The target is a MIP18 family-like domain-containing protein from Sulfurihydrogenibium.

Target sequence: MVQKIYEIMKDIYDPEIPLNFVDLGLIKSITLNGNEVNIVMTLTSPECPLKDVIVQNIQNRILSEIENVEKVNIYFDFTKVWTASDISKEGREKLKKLGWNL

Starting antibody Fv, numbered sequentially along each chain: VH: QVKLVESGGGVVQPGRSLRLSCEASGFTVRDYSMHWVRQAPGKGLEWVAVIWRAADITYYADSVKGRFTISRDNSKNTVFMQMDSLRAEDTAVYYCHRGNHGLGVAFDYWGQGTLVTVSS VL: DIQMTQSPSTLSASVGDRVTITCRASQSISNYLAWYQQKAGKAPKLLIYKASSLYSGVPSRFSGSGSETDFTLTISSLQPDDVATYYCQQGYSSPRTFGQGTKVEIK

Predicted structure:
């Protein structure tokens, strides 16, 4: 179940850069508590103007694609500041293949 | 209120360089992908470059790749474009923009632009 | 790159006419389509985002429709203030390409 949620997260992309949230290094943990999914994640900035859009997209995808999930709770953890070094090796390779300069 | 002010345009000969600046206010450039778009006299709009919101990760139109460099200074809330090896076809008004992802990456605010003229 | 093709290139109509401009994408862009109005000597202004959503302060005579590859901007009753060039722009992927423009005139 948790693995299936990770696969969904790998299909959710940043709206500008063609990189999913797992490759961006934004996901801290995914846990289940009964019928509730708890996601701890970060963003590239605490003041990200996309926060509400991101939350809504994640919740909608999980609720629509996974049976027996009644609620998706998203908690933001900004104690460690995100940097570009948090982008996975796979993510960096994908960007280079698509013509992005790192 | 959101405001974008472009500067640094001028008249230069082919092969020379210019550096454009874009001062932003009413939002933090670090939080948005920042873009340059240009318009040649009497022509349509052409997208030029983007710098991603969280890191110096960039992408360029084929027409400028290798000659133009987009950058930013977050402490000055300013975006730059270094334009090297300028050609006559680079003659245009240059606009900077924030990519508003809540609007499907539409460009919601436009400044006055800055004119670059490349001629002998 | 996603090519955006607008038609017609020029459109001449009378005040009060219903005006329709089309934009076709070379591949699906879902609903990530914006429309801009540019009056002579001015910077463009956003009219429509996400194919059909009216931007703040834009008159209700403007509307947008379509999805995937085929999109339409409609002016329900053309006004003299609507004389301008109109551009579509895809927001689906970089580079953020524009249509070539449609010039709207009063005959």
């Amino acid at each position: 179940m948790v693995q299936k949620i990770y696969e969904i997260m790998k299909d959710i992309y940043d709206p500008e850069i063609p990189l999913n949230f797992v490759d961006l290094g934004l996901i801290k943990s995914i846990t289940l508590n009964g019928n509730e999914v708890n996601i701890v994640m970060t963003l590239t900035s605490p003041e990200c103007p996309l926060k509400d859009v991101i939350v809504q997209n994640i919740q909608n995808r999980i609720l629509s694609e996974i049976e027996n999930v009644e609620k998706v709770n998203i908690y933001f953890d900004f104690t460690k500041v995100w940097t570009a070094s948090d982008i996975s090796k796979e993510g960096r390779e994908k960007l280079k293949k698509l013509g992005w300069n790192l | 209120q959101v405001k974008l002010v472009e500067s640094g345009g001028g008249v230069v000969q082919p092969g020379r360089s210019l550096r454009l600046s874009c001062e932003a206010s009413g939002f933090t450039v670090r939080d948005y992908s920042m873009h340059w778009v240009r318009q040649a006299p009497g022509k349509g709009l052409e997208w030029v470059a983007v710098i991603w919101r969280a890191a110096d990760i960039t992408y360029y139109a084929d027409s400028v790749k290798g000659r133009f460099t987009i950058s930013r200074d977050n402490s000055k809330n300013t975006v730059f474009m270094q334009m090297d090896s300028l050609r006559a076809e680079d003659t245009a008004v240059y606009y900077c923009h924030r990519g508003n992802h809540g609007l499907g990456v539409a460009f919601d605010y436009w400044g006055q632009g800055t004119l670059v003229t490349v001629s002998s | 790159d996603i090519q955006m093709t607008q038609s017609p290139s020029t459109l001449s109509a009378s005040v009060g006419d219903r005006v329709t401009i089309t934009c076709r994408a070379s591949q699906s862009i879902s609903n990530y389509l914006a429309w801009y109005q540019q009056k002579a000597g001015k910077a463009p202004k956003l009219l429509i985002y996400k194919a059909s959503s009216l931007y703040s302060g834009v008159p209700s005579r403007f509307s947008g429709s379509g999805s995937e590859t085929d999109f339409t901007l409609t002016i329900s009753s053309l006004q003299p203030d609507d004389v301008a060039t109109y551009y579509c722009q895809q927001g689906y992927s970089s580079p953020r390409t524009f249509g070539q423009g449609t010039k709207v005139e009063i005959k």

All structures and changes in binding described here are computed predictions, not measurements.

## Heavy-chain R53S

What does R53S, in CDR-H2, do to binding?

Result: It greatly impairs predicted binding relative to the starting design. Heavy-chain Arg53 forms a salt bridge with the target's Asp14, and the serine mutant cannot be placed reliably on the target. Serine is short and neutral, so losing that charge pair is the likely cause.

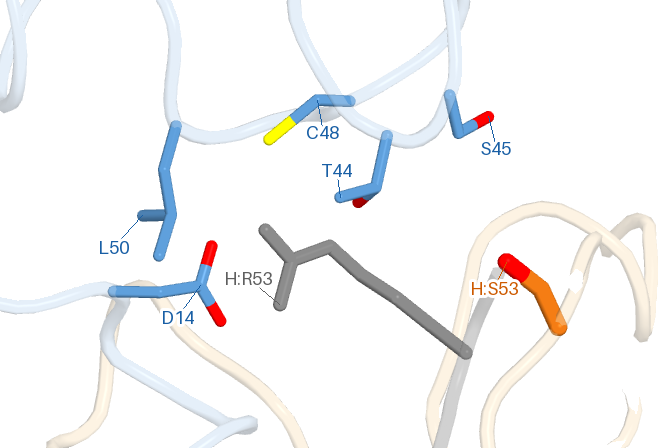
Heavy-chain R53S near target Asp14, Cys48 and Leu50, with the old side chain gray, the new one orange and target residues blue. Dashes in these pictures mark polar contacts in a single prediction; the description keeps to bonds found in a majority of the models.

## Heavy-chain W52M

Is the antibody a worse binder than its parent after W52M, in CDR-H2?

Result: Yes, it is predicted to bind far worse. Heavy-chain Trp52 hydrogen-bonds to target Asp14 and also lies against Glu16, Ile17, Leu24, Thr44 and Trp82. With methionine, the binding arrangement becomes uncertain. A slim, flexible chain probably cannot replace the broad indole ring.

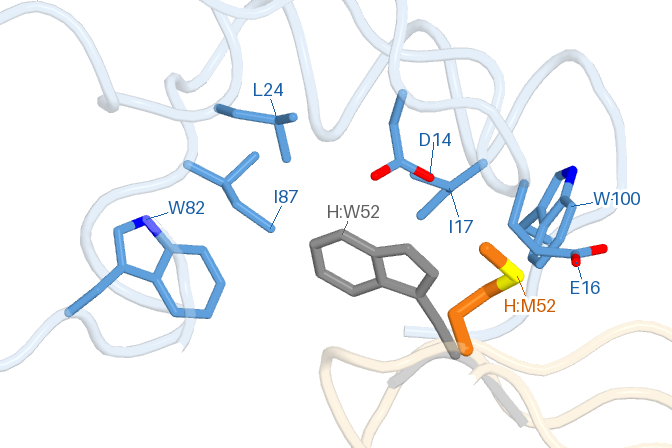
Heavy-chain W52M, overlaid on the parent's pose, among target Asp14, Ile17, Leu24 and Trp82.

## Heavy-chain V50A

Does V50A, in CDR-H2, leave binding better or worse?

Result: Much worse, by prediction. Heavy-chain Val50 rests against target Trp100, while the alanine mutant yields no dependable complex. Removing two methyl groups may leave the target's ring without support.

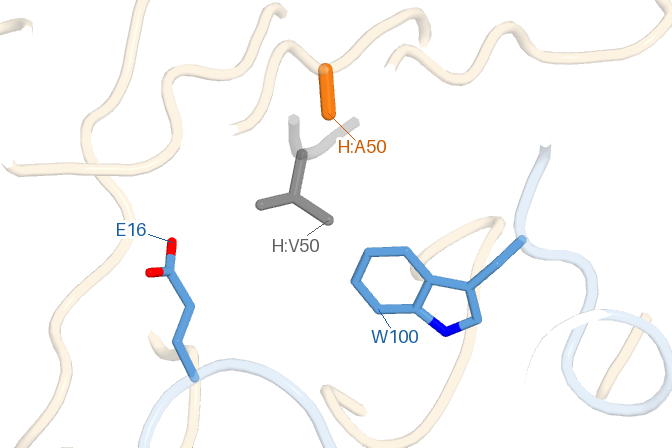
Heavy-chain V50A beside target Glu16 and Trp100.

## Heavy-chain A54G

How does A54G, in CDR-H2, affect binding?

Result: It enhances predicted binding, and this mutant becomes the parent. Heavy-chain Ala54 sits against target Thr44 and Trp82, which glycine only grazes. Heavy-chain Ser33 also loses its packing against target Glu16, though it hydrogen-bonds to that residue. Reduced packing does not explain the gain; perhaps glycine lets the loop settle more comfortably.

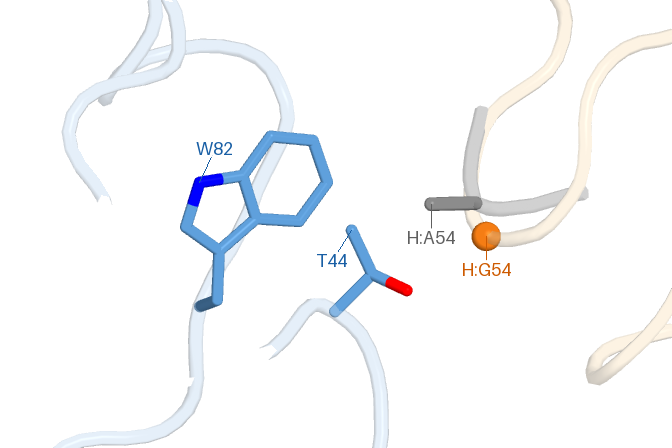
Heavy-chain A54G beside target Thr44 and Trp82.

## Heavy-chain S33K and G102V

Does the antibody bind worse with S33K in CDR-H1 and G102V in CDR-H3?

Result: Yes, far worse in the prediction. The parent's heavy-chain Ser33 hydrogen-bonds to target Glu16, and heavy-chain Gly102 brushes target Leu50. The mutant has no trustworthy placement. Lysine complements glutamate in charge, but both substitutions add bulk, and either could crowd the interface.

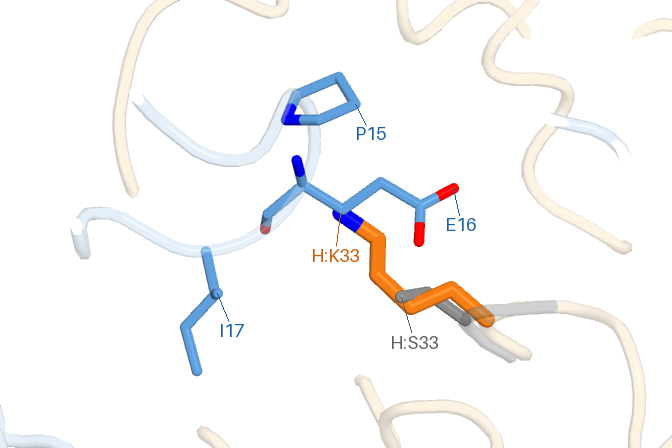
Heavy-chain S33K, overlaid on the parent's pose, near target Pro15, Glu16 and Ile17.

## Heavy-chain T58P and light-chain S94P

Is binding better or worse with T58P in CDR-H2 and S94P in CDR-L3?

Result: Predicted binding is much worse. Heavy-chain Thr58 makes a backbone-to-backbone hydrogen bond with target Asn101, and light-chain Ser94 touches target Trp100. How the mutant would dock is unclear. Proline lacks a backbone NH and restricts loop shape, which could disturb either site.

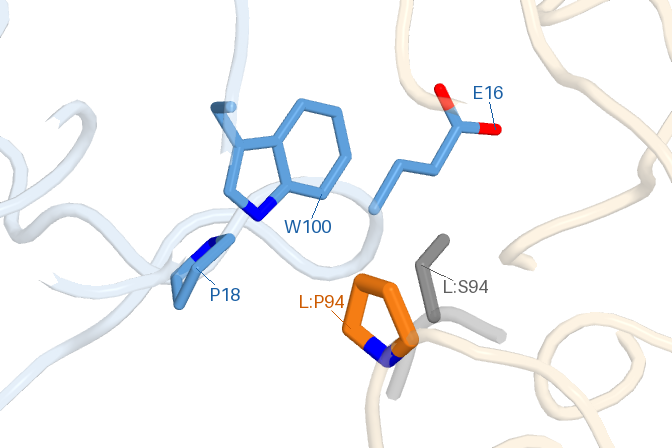
Light-chain S94P, overlaid on the parent's pose, near target Glu16, Pro18 and Trp100.

## Heavy-chain Y32D and S33G

What do Y32D and S33G, both in CDR-H1, do to binding?

Result: They impair modelled binding. Heavy-chain Tyr32 leans on target Pro49, which aspartate scarcely reaches. Heavy-chain Gly33 still hydrogen-bonds to target Glu16, using its backbone. Losing the ring against proline plausibly matters, as might adding an acid near an acidic surface, but neither substitution is tested alone.

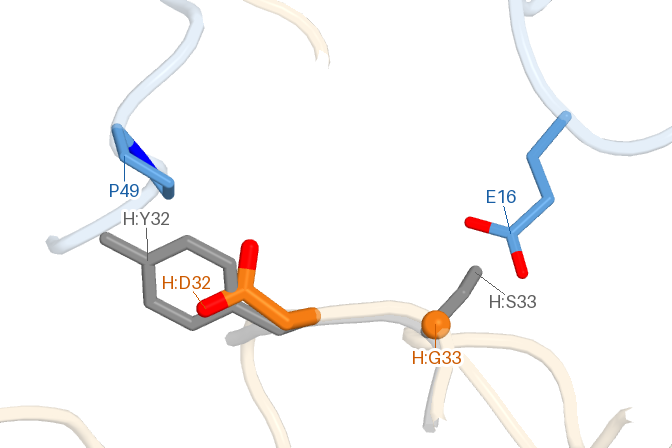
Heavy-chain Y32D and S33G with target Glu16 and Pro49.

## Heavy-chain W52Y and G99K

Is the mutant with W52Y in CDR-H2 and G99K in CDR-H3 a worse binder than the parent?

Result: Yes, it is expected to bind worse. Heavy-chain Tyr52 keeps the hydrogen bond to target Asp14 and much of the packing, but loses Leu24 and Trp82. Heavy-chain Lys99 lies against target Glu16, which glycine hardly touches. The smaller ring may cost more than lysine adds, although lysine could itself be unhelpful.

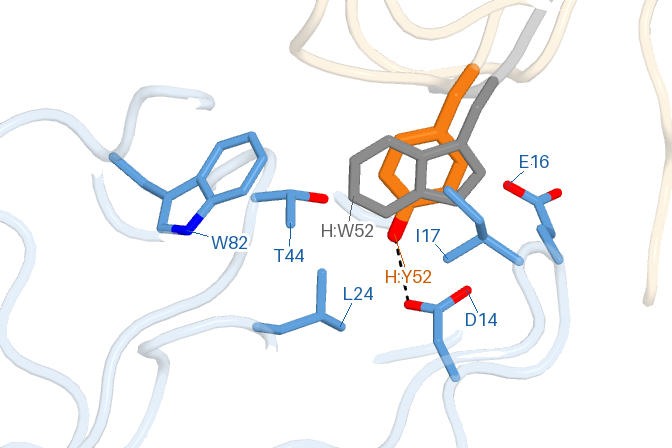
Heavy-chain W52Y among target Asp14, Ile17, Leu24 and Trp82.

## Heavy-chain D31N and S33T

Do D31N and S33T, in CDR-H1, leave binding better or worse?

Result: Better, as modelled, and both substitutions are carried forward. Heavy-chain Asp31 hydrogen-bonds to target Ser45 but sits near the like-charged Glu47. Asparagine keeps the bond and the Glu47 contact without that charge, though it loses touch with target Pro49. Heavy-chain Thr33 retains the hydrogen bond to target Glu16 and adds packing there. Less repulsion and a snugger fit may both contribute.

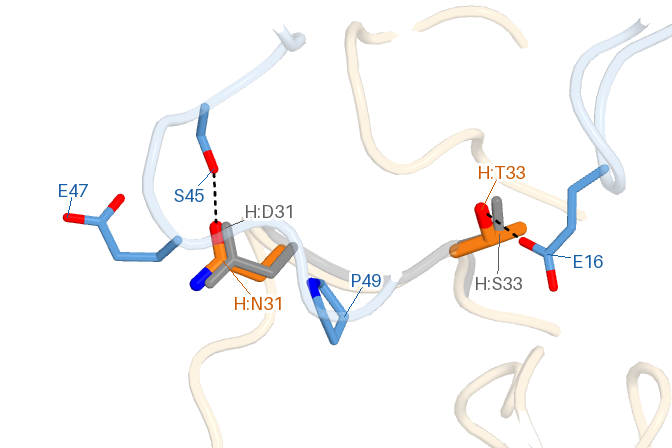
Heavy-chain D31N and S33T with target Glu16, Ser45, Glu47 and Pro49.

## Heavy-chain T33S and R53T

What happens to binding with T33S in CDR-H1 and R53T in CDR-H2?

Result: Predicted binding falls sharply. In the parent, heavy-chain Thr33 engages target Glu16 and heavy-chain Arg53 pairs with target Asp14; the mutant finds no convincing fit. Earlier parents tolerate Ser33, whereas R53S alone is very damaging, so the missing arginine is the stronger suspect.

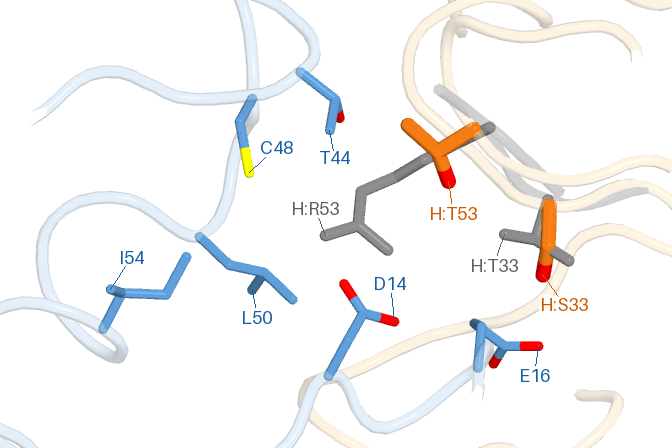
Heavy-chain T33S and R53T near target Asp14, Glu16, Cys48 and Leu50.

## Heavy-chain Y59L

Does Y59L, in CDR-H2, make the antibody a worse binder?

Result: No, it is predicted to bind about the same, and the parent is retained. Like heavy-chain Tyr59, leucine covers target Gly99 and Trp100. This contact apparently needs neither an aromatic ring nor a hydroxyl.

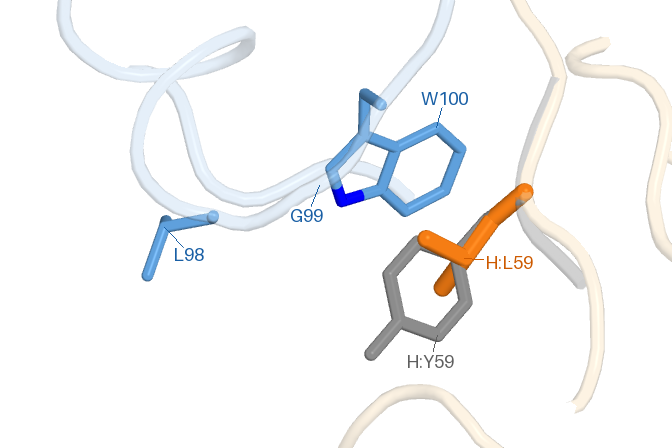
Heavy-chain Y59L beside target Leu98, Gly99 and Trp100.

## Heavy-chain Y59W

Is binding better or worse after Y59W?

Result: Worse, by prediction. Heavy-chain Trp59 still meets target Trp100 but gives up tyrosine's contact with Gly99, and heavy-chain Ile57 loses target Leu95. Since leucine is tolerated here, the larger ring probably fits awkwardly and shifts nearby packing.

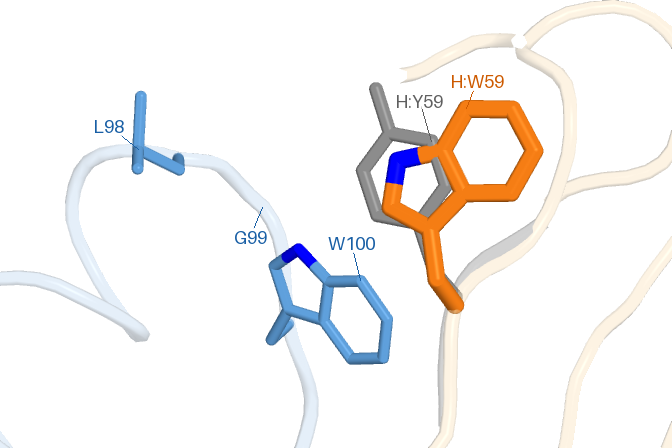
Heavy-chain Y59W beside target Leu98, Gly99 and Trp100.

## Heavy-chain T28S and light-chain S94L

What do T28S in CDR-H1 and S94L in CDR-L3 do to binding?

Result: They enhance computed binding, and both pass into the new parent. Heavy-chain position 28 makes no lasting target contact with either residue. Light-chain Leu94 meets target Trp100, as serine does, but offers more nonpolar surface. That is a plausible source of the gain, though the pairing leaves it unproven.

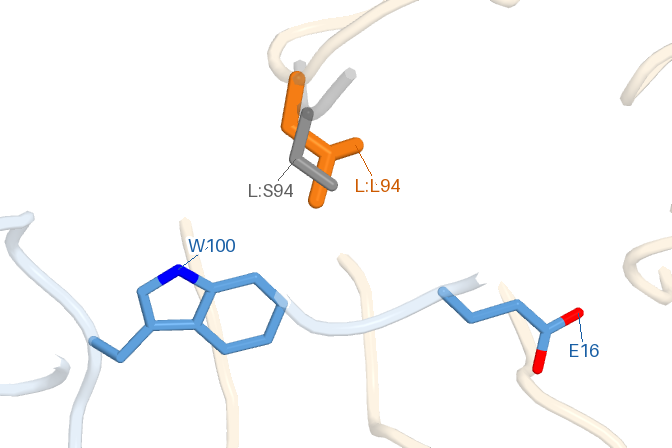
Light-chain S94L near target Glu16 and Trp100.

## Heavy-chain Y59L and A106G

Does the antibody bind worse with Y59L in CDR-H2 and A106G in CDR-H3?

Result: No, predicted binding is about equal, so neither is kept. Heavy-chain Leu59 again preserves tyrosine's contacts with target Gly99 and Trp100. Heavy-chain position 106 has no persistent target contact before or after, consistent with little effect.

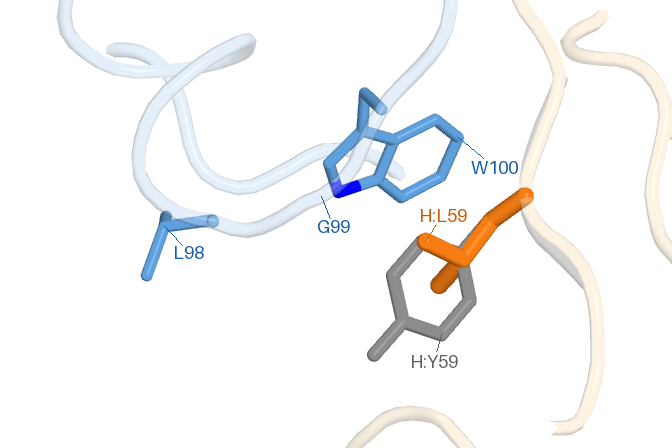
Heavy-chain Y59L with target Leu98, Gly99 and Trp100.

## Heavy-chain W52M and T58I

Do W52M and T58I, in CDR-H2, leave binding better or worse?

Result: Far worse, as modelled. The parent's heavy-chain Trp52 spans target Glu16, Ile17, Leu24, Thr44 and Trp82, while heavy-chain Thr58 bonds to the target's Asn101 backbone. The mutant's position is unresolved. W52M alone causes a similar drop in the starting design, so little can be inferred about isoleucine.

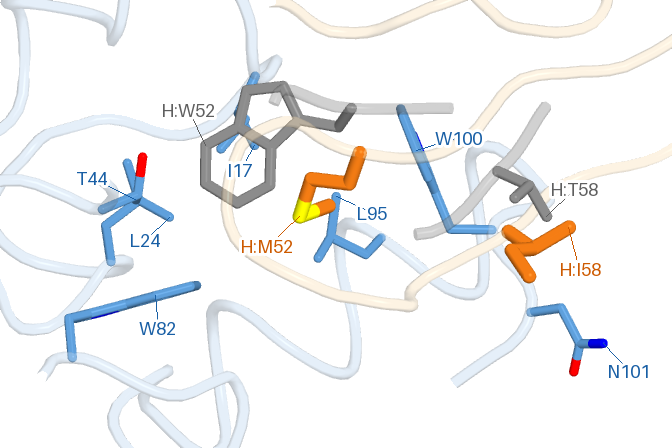
Heavy-chain W52M and T58I near target Ile17, Leu24, Trp82, Trp100 and Asn101.

## Heavy-chain G54S and T58S

How do G54S and T58S, in CDR-H2, affect binding?

Result: They severely impair predicted binding. Heavy-chain Gly54 skims target Thr44 and Trp82, and heavy-chain Thr58 bonds to target Asn101; no reliable complex emerges for the mutant. Glycine's advantage over alanine suggests that position 54 disfavors a side chain. Ser58 could still make the backbone bond but might support the strand less well, so either may be responsible.

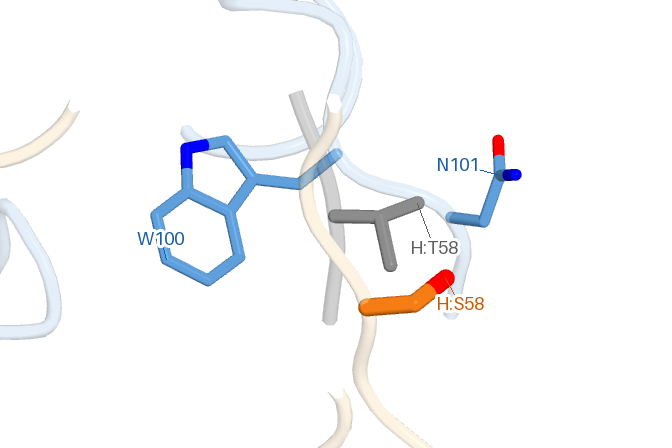
Heavy-chain T58S beside target Trp100 and Asn101.

## What does this target want from a binder?

The best design carries heavy-chain T28S, D31N, S33T and A54G with light-chain S94L. It is predicted to bind far better than the start, with a confidently modelled interface.

Final sequence: VH: QVKLVESGGGVVQPGRSLRLSCEASGFSVRNYTMHWVRQAPGKGLEWVAVIWRGADITYYADSVKGRFTISRDNSKNTVFMQMDSLRAEDTAVYYCHRGNHGLGVAFDYWGQGTLVTVSS VL: DIQMTQSPSTLSASVGDRVTITCRASQSISNYLAWYQQKAGKAPKLLIYKASSLYSGVPSRFSGSGSETDFTLTISSLQPDDVATYYCQQGYSLPRTFGQGTKVEIK

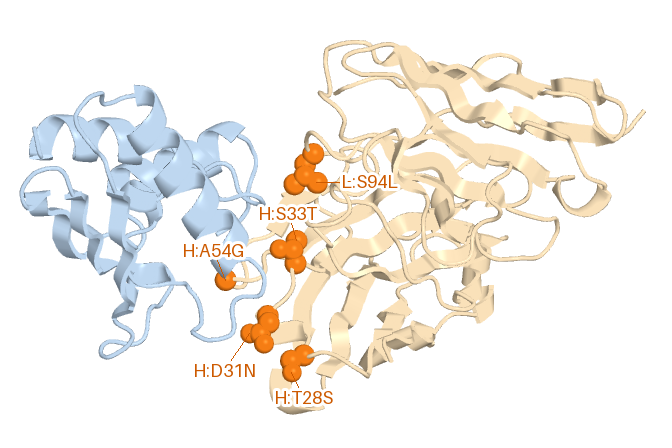
The whole final complex, with the target pale blue, the antibody pale orange and side chains that differ from the start as orange spheres.

The predictions favor an interface anchored by CDR-H2. Heavy-chain Trp52 supplies a broad ring against target Ile17, Leu24 and Trp82. Heavy-chain Arg53 supplies positive charge, pairing with both target Asp14 and Glu16 in the final design. Glycine is preferred beside them at position 54.

Around target Trp100, the predictions favor nonpolar surface from heavy-chain Val50 and Ile57, tyrosine or leucine at heavy-chain 59, and probably light-chain Leu94. Heavy-chain Thr58 is best retained: its backbone bonds to target Asn101, and every mutant replacing it fares much worse, though always with a second substitution.

In CDR-H1, the favored combination is neutral Asn31 by target Ser45 and Glu47, aromatic Tyr32 on Pro49, and small, hydrogen-bonding Thr33 at Glu16.

The predictions argue against shrinking heavy-chain positions 50, 52 or 53, or placing tryptophan at 59. More tentatively, they discourage acids near the target's glutamates, lysine at heavy-chain 33 or 99, and proline at heavy-chain 58 or light-chain 94.